Researcher: The target is a NUDIX domain-containing protein from Pseudomonadota.

Target sequence: MEQRYKATNQAYWSVITLTAKEGKVARDKTATEARNPTHAGGVVFRLRGGAAEYLLVEATNDPAQWVLPKGHVEEGEEPRETAVREVHEETGVWARIVHDLGTATWPVDGAVVTTRFYLMQAAGAGLRKEKDRRHDWLKLNEAIAKASHVETRELLQAAEQRRLRGVGPVTGASAA

Starting minibinder: MSELLKYLKSLNPKDEEDKFNPKMLANAIESGEYYIDLEDVRIFVKVFIKSANPEAKKELKGLLKFVEELIKQ

In silico complex, binder last:
């Protein structure tokens, strides 16, 4: 268990760090491929007492690792639709798209895996679901500490900064 | 949006108790808490249609068409 956790966690960091170090050239190729990502997911928040909490899920292949909800873009599906679907399938949460946060891309076994991430706001938990430990709602600092991967931490920080600039409708100062 | 709320409340897709419920979506919109707009509704409905049973799909496709018409306005 510890060995699987360490190996999985280490491989994740190595792939993301390599992509980050490749710089402008890699990002230019990734920007073209980012128009057709293979995966999509979300940085989902909710407000509790005016404070934001962020949604993390337990990784299926590494139970000690917590990740952002994400999955494959299916045939006939837009990436934003994938993000909404995957968040709901993994957690029971319905979340609206607030803002496009961009893509994370890295090589895996000779292929390029491109994941589009969206800032999303929970719009309700939907119907009651069974209790389990596959997801958790964490304040920003706790989410960053729990996820601890550079790219995930950067996405959480970017999400918080964008959230603070406004997530409602353009005229969102008044309730509908 | 009030027309959308009436439409949502009129729907009762059978056997969807643990997934998407149009009445719960209407309640979320009415709460004013979440800033749900027409594009959000379009995406939610489209996502739910993919896993809905055939009878619920028919109702939800009608709802999707209605929402798309509202967006054009």
């Amino acid at each position: 268990m510890e060995q699987r956790y360490k190996a999985t966690n280490q491989a994740y960091w190595s792939v993301i760090t390599l992509t980050a170090k490749e710089g402008k050239v890699a990002r230019d190729k990734t920007a073209t491929e980012a128009r057709n990502p293979t995966h999509a997911g979300g940085v989902v928040f909710r407000l509790r007492g005016g404070a934001a909490e962020y949604l993390l899920v337990e990784a299926t292949n590494d139970p000690a690792q917590w990740v952002l909800p994400k999955g494959h873009v299916e045939e006939g599906e837009e990436p934003r639709e994938t993000a909404v679907r995957e968040v709901h399938e993994e957690t029971g949460v319905w979340a609206r798209i607030v803002h496009d946060l961009g893509t994370a891309t890295w090589p895996v076994d000779g292929a390029v895996v491109t994941t589009r991430f969206y800032l999303m706001q929970a719009a309700g938990a939907g119907l009651r679901k069974e209790k389990d430990r596959r997801h958790d709602w964490l304040k920003l600092n706790e989410a960053i500490a729990k996820a601890s991967h550079v790219e995930t931490r950067e996405l959480l920080q970017a999400a918080e900064q964008r959230r603070l600039r406004g997530v409602g409708p353009v005229t969102g100062a008044s309730a509908a | 949006m009030s027309e959308l709320l009436k439409y949502l409340k009129s729907l009762n897709p059978k056997d969807e108790e643990d997934k998407f419920n149009p009445k719960m979506l209407a309640n979320a919109i009415e709460s004013g808490e979440y800033y749900i707009d027409l594009e959000d509704v379009r995406i939610f409905v489209k996502v739910f249609i993919k896993s809905a049973n055939p009878e619920a799909k028919k109702e939800l496709k009608g709802l999707l068409k209605f929402v798309e018409e509202l967006i054009k306005q």

Modeller: Every structure here, and every gain, loss or tie in binding, is computed rather than measured.

Researcher: The first design makes D40P and K46M in the binder's third helix, where D40 and K46 form salt bridges with the target's R96 and E81, respectively. Is this likely to harm binding?

Modeller: Yes, it is predicted to be very harmful, so the starting design remains the baseline. No reliable binding arrangement emerges. Both charges are gone and proline may distort the helix, but these effects cannot be separated.

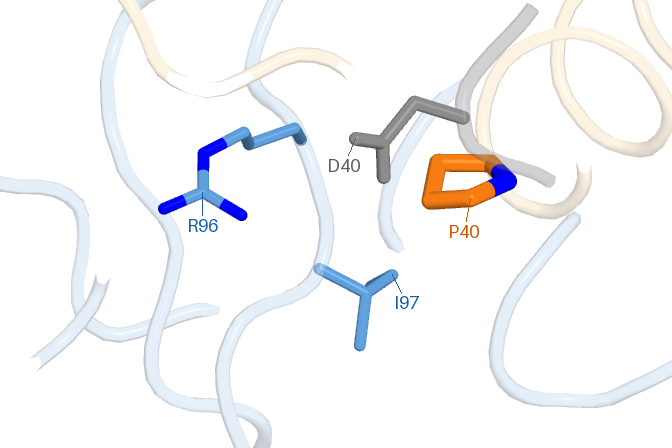
D40P overlaid on the earlier pose near target R96 and I97, with the old side chain gray, the new one orange and target residues blue. Only one of the repeated predictions is pictured each time, with dashes for its possible hydrogen bonds; the discussion ignores those that don't recur across predictions.

Researcher: Next come L4V and M24F. Binder L4 has no lasting target contact, while M24, in helix 2, rests against the target's G126 and L127. Which direction does affinity move?

Modeller: Upward in the prediction, making this the baseline. V4 stays out of contact, F24 lies against target W94 and A123, and binder R42 gains a salt bridge to target E78. Aromatic packing against tryptophan plausibly contributes.

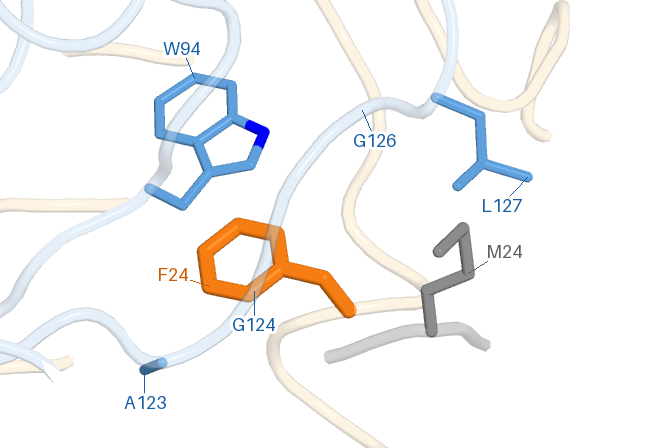
M24F with target W94, A123, G126 and L127.

Researcher: In helix 3, R42 pairs with target E78, F48 touches W94, and K50 pairs with E74 and E77 while touching R85. Do R42K, F48I and K50F compromise binding relative to the baseline?

Modeller: Yes, predicted binding weakens, so they are dropped. K42 loses contact, I48 still touches W94, and F50 meets E74 and R85 without salt bridges. The binder also shifts, separating its F24 from target A123 and its E39 from target R80, so the cost may be spread across the interface.

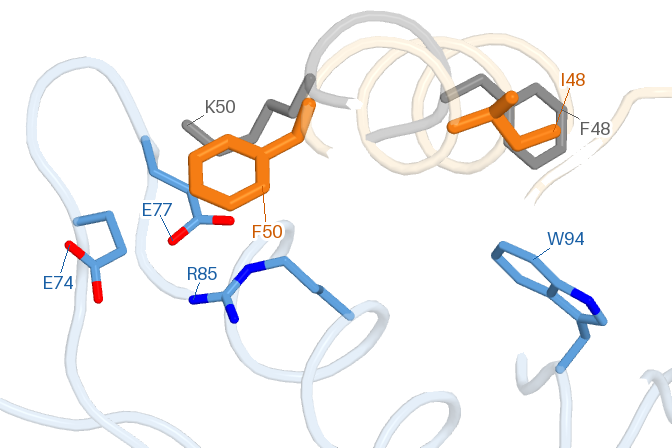
K50F and F48I with target E74, E77, R85 and W94.

Researcher: Binder P22, in helix 2, has no regular partner, and R42 sits near target R80 while pairing with E78. How does a design with P22V and R42E compare with the baseline?

Modeller: It outperforms the baseline in predicted affinity and replaces it. Neither new residue holds a target contact, though binder K50 now packs against target E77. Removing repulsion from R80, or a proline from a helix, might help, but the contacts do not settle it.

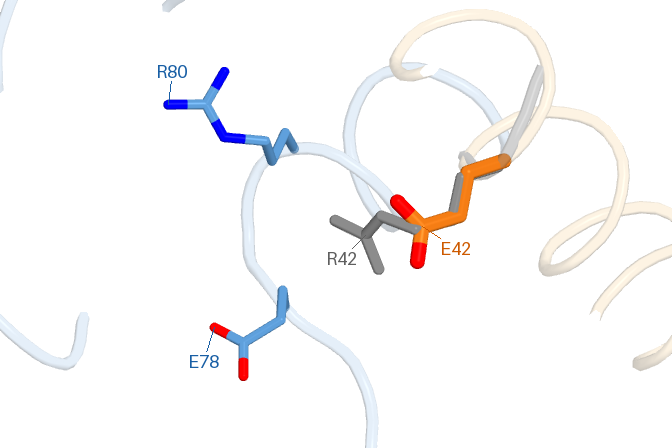
R42E with target E78 and R80.

Researcher: Binder F20 touches target L127, loop residue Y35 makes a backbone hydrogen bond to target R96, and K72, in helix 4, has no stable contact. How do F20A, Y35G and K72A look for binding?

Modeller: Promising: modelled binding improves, and this becomes the baseline. A20 and G35 only graze the old partners, and A72 stays unengaged. However, binder Y34 now makes a backbone hydrogen bond to R96, and I36 packs against that arginine. Glycine may let the loop settle more comfortably.

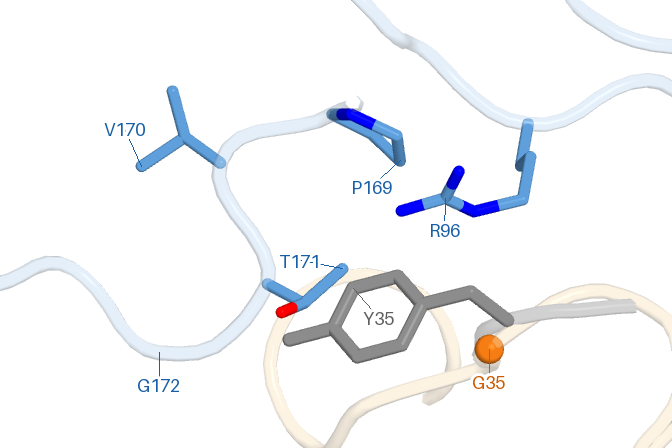
Y35G with target R96 and P169 through G172.

Researcher: The binder's loop residue D37 skims target V170 and T171, while V47, in helix 3, nestles among E81, V84, R85 and W94. Are D37H and V47Y likely to be harmful?

Modeller: Yes, harm is predicted, and the baseline stands. H37 brushes target R96. Y47 keeps R85 and W94 and hydrogen-bonds to target H88, but leaves E81 and V84. Tyrosine may be too large for valine's niche.

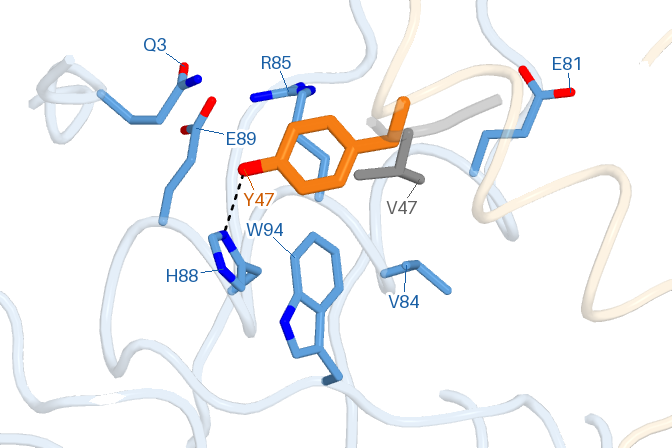
V47Y with target E81, V84, R85, H88 and W94.

Researcher: Binder F24 contacts target W94, A123 and G124; D40 pairs with R96; and F44, in helix 3, covers V84, W94, A95 and R96. Which way does affinity move with F24R, D40N and F44L?

Modeller: Sharply downward in the prediction, so none is kept. R24 touches W94 and hydrogen-bonds to the target backbone at A125, while N40 bonds to it at I97. L44 scarcely reaches its neighbours. The new hydrogen bonds apparently cannot replace the salt bridge and aromatic packing.

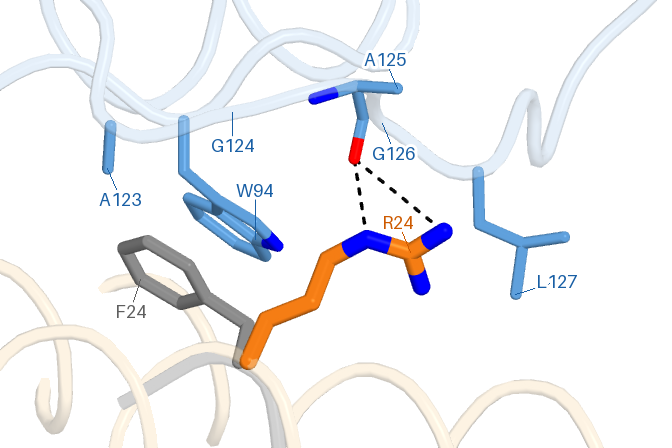
F24R with target W94 and A123 through L127.

Researcher: Binder N21 and S51 lightly brush target W94 and K129, respectively, and K46 pairs with E81. Do N21M, K46R and S51E compromise binding?

Modeller: No, predicted binding roughly matches the baseline, which stays. M21 packs against W94, R46 touches E81 without the salt bridge, and E51 approaches the target's similarly charged E89. Binder E17 also loses its salt bridge to K129. Added packing may offset poorer charge pairing.

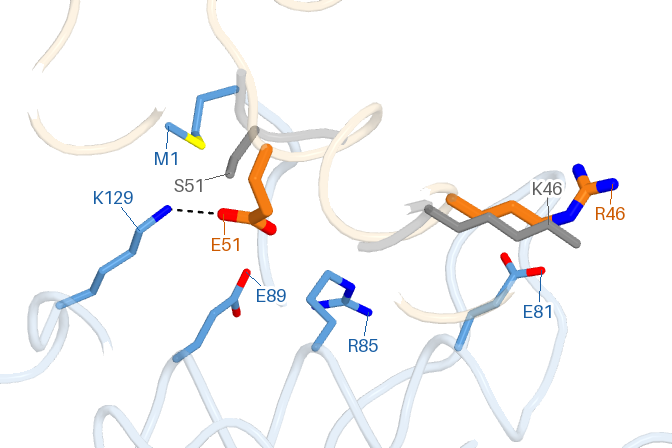
S51E and K46R with target E81, R85, E89 and K129.

Researcher: Binder G35 grazes target R96, while K50 pairs with E74 and touches E77 and R85. How does the design with G35D and K50M compare in affinity?

Modeller: It is computed to match the baseline closely and is not adopted. D35 still just skims R96, and M50 keeps only E77. The E74 salt bridge therefore seems dispensable, unless D35 compensates.

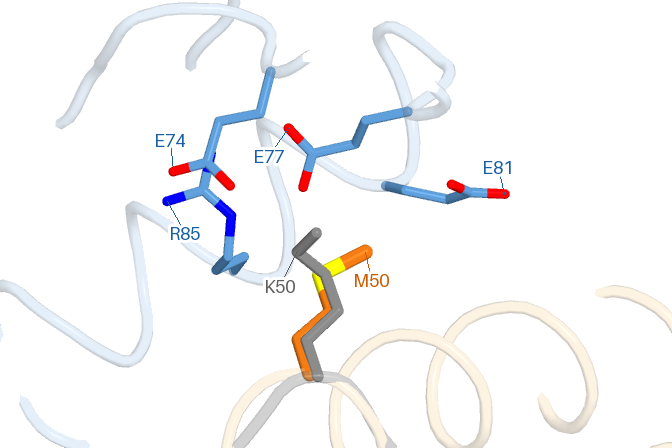
K50M with target E74, E77, E81 and R85.

Researcher: How do F24K and D40Q look, replacing the binder's ring beside target W94 and its charged partner for R96?

Modeller: Very poor: predicted binding deteriorates greatly, and both are discarded. K24 loses the packing and sits near the target's positive R128. Q40 touches R96 and hydrogen-bonds to the backbone of target I97, but cannot form a salt bridge. Lost packing and worse electrostatics could both contribute.

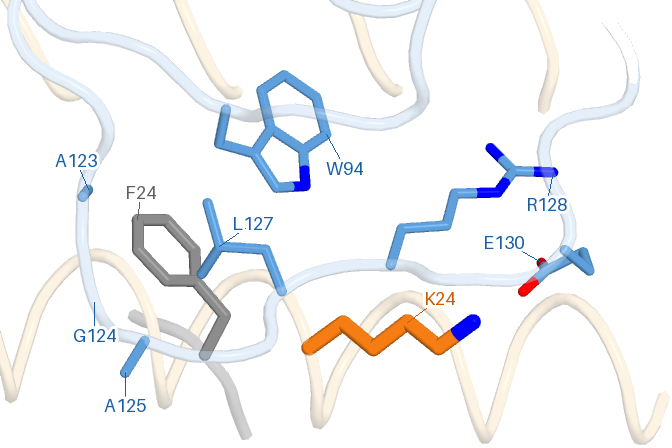
F24K with target W94, A123, G124 and R128.

Researcher: Binder F24 and F44 both touch target W94, with F44 also spanning V84, A95 and R96. Are F24W and F44L likely to hurt binding?

Modeller: Yes, they are expected to, so the baseline holds. W24 retains target W94 and A123, adding a hydrogen bond to the latter's backbone, but L44 keeps only W94. Leucine probably covers this patch too sparsely, though W24 may share responsibility.

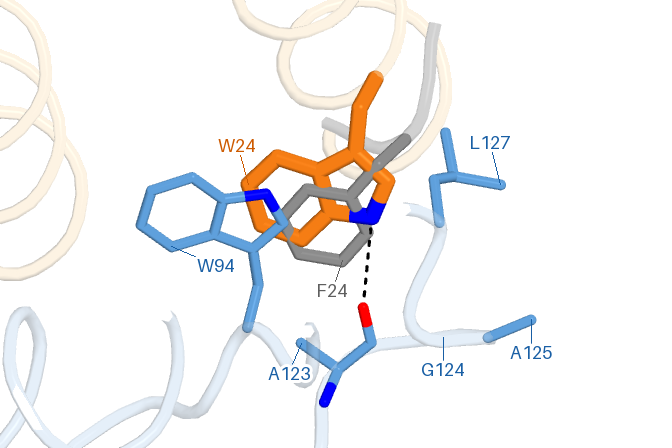
F24W with target W94, A123 and G124.

Researcher: Binder E17, in helix 2, pairs with target K129, V47 sits against the target helix around V84, and F48 touches W94. Where does affinity go with E17D, V47K and F48V?

Modeller: Steeply downward, by prediction, and the baseline is retained. There is no trustworthy pose to read contacts from. Lysine may put a charge in a tightly packed spot, while the shorter D17 and V48 may fail to reach their partners.

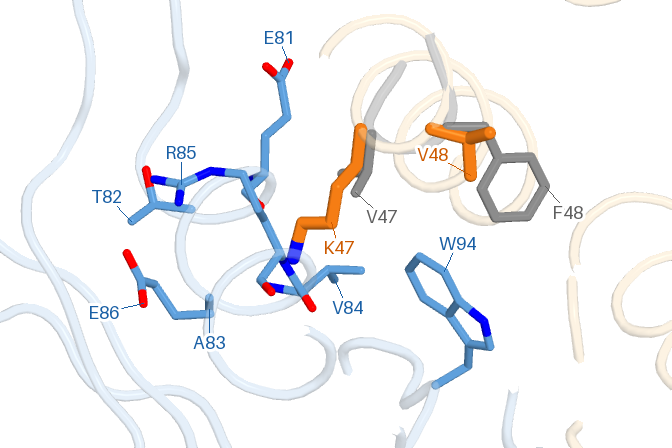
V47K and F48V overlaid on the earlier pose, with target E81 through E86 and W94.

Researcher: Binder D37 hardly meets target V170 and T171, whereas D40 and F44 both engage R96. Do D37K, D40A and F44L compromise binding?

Modeller: Yes, modelled binding declines, so they are set aside. K37 has no lasting contact, A40 barely reaches R96, and L44 again holds only target W94. A looser grip around R96 is a plausible cause.

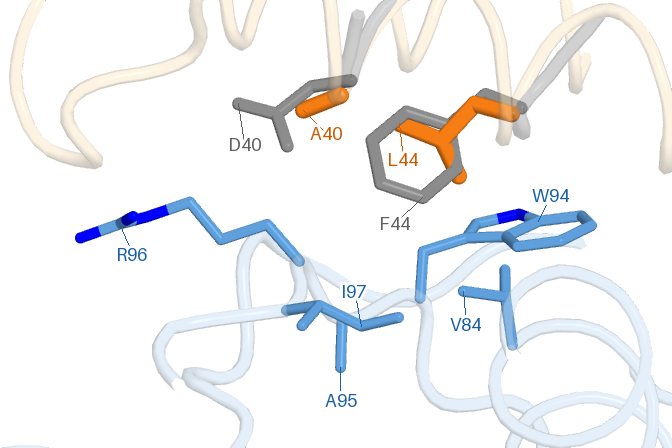
F44L and D40A with target V84 and W94 through I97.

Researcher: Binder F44 and V47 share the target's V84 and W94. How does a design with F44L and V47E compare with the baseline?

Modeller: It falls short in predicted affinity and is not kept. Both new residues touch W94 but lose V84. E47 also rests against target R85, yet lies near the negative E77. Reduced hydrophobic packing and charge repulsion may both matter.

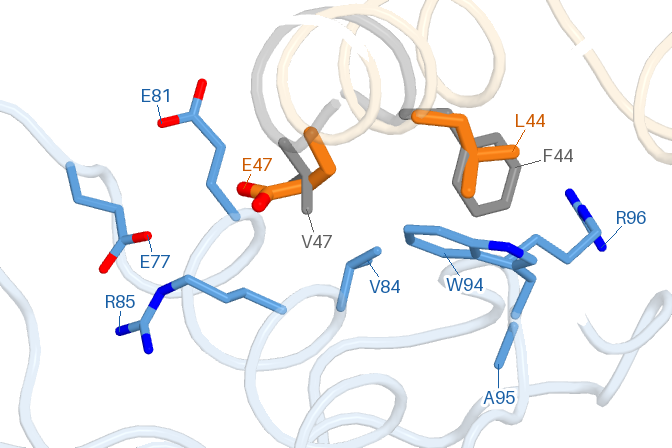
V47E and F44L with target E77, V84, R85 and W94.

Researcher: Binder F24 lies against target W94, A123 and G124, and I43, in helix 3, against R80, E81 and V84. How do F24S and I43D look for binding?

Modeller: Poor, with a large predicted loss that leaves the baseline in place. S24 hydrogen-bonds to W94 and D43 forms a salt bridge with R80, but the binder shifts. Small polar groups seem to be weak substitutes for hydrophobic bulk here.

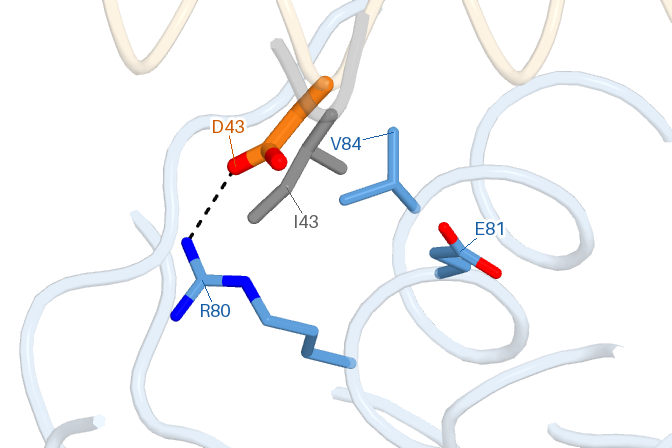
I43D with target R80, E81 and V84.

Researcher: Which design is best overall?

Modeller: The one carrying L4V, F20A, P22V, M24F, Y35G, R42E and K72A. It is predicted to bind far better than the start, with a confidently modelled interface.

Its sequence: MSEVLKYLKSLNPKDEEDKANVKFLANAIESGEYGIDLEDVEIFVKVFIKSANPEAKKELKGLLKFVEELIAQ

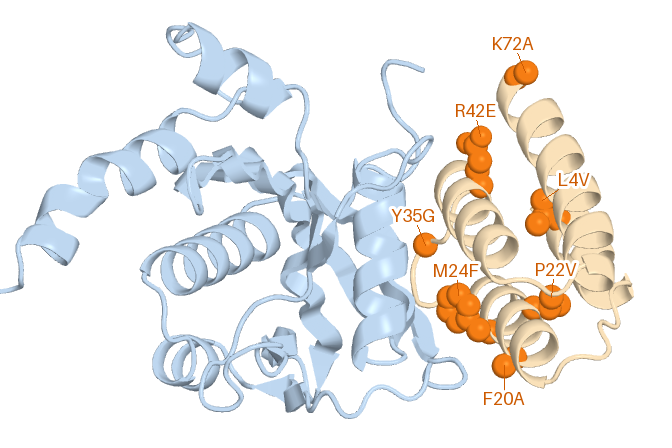
The final complex, with the target pale blue, the binder pale orange and side chains that differ from the start as orange spheres.

Researcher: What does this target want from a binder?

Modeller: The predictions favor hydrophobic coverage of target W94 and V84: phenylalanines at binder positions 24, 44 and 48, with aliphatic I43 and compact V47. They also favor engaging target R96 through the binder's acidic D40, the Y34 backbone and I36. Around this core, binder E17, K46 and K50 pair with target K129, E81 and E74, respectively, although each of those salt bridges disappears in a design with little predicted change.

The predictions argue against proline at 40 or losing its charge, shrinking F44, putting polar or charged residues at 24 or 43, and adding charge or bulk at 47. New hydrogen bonds repeatedly fail to make up for lost packing. Because every design combines changes, these preferences for individual positions remain inferences.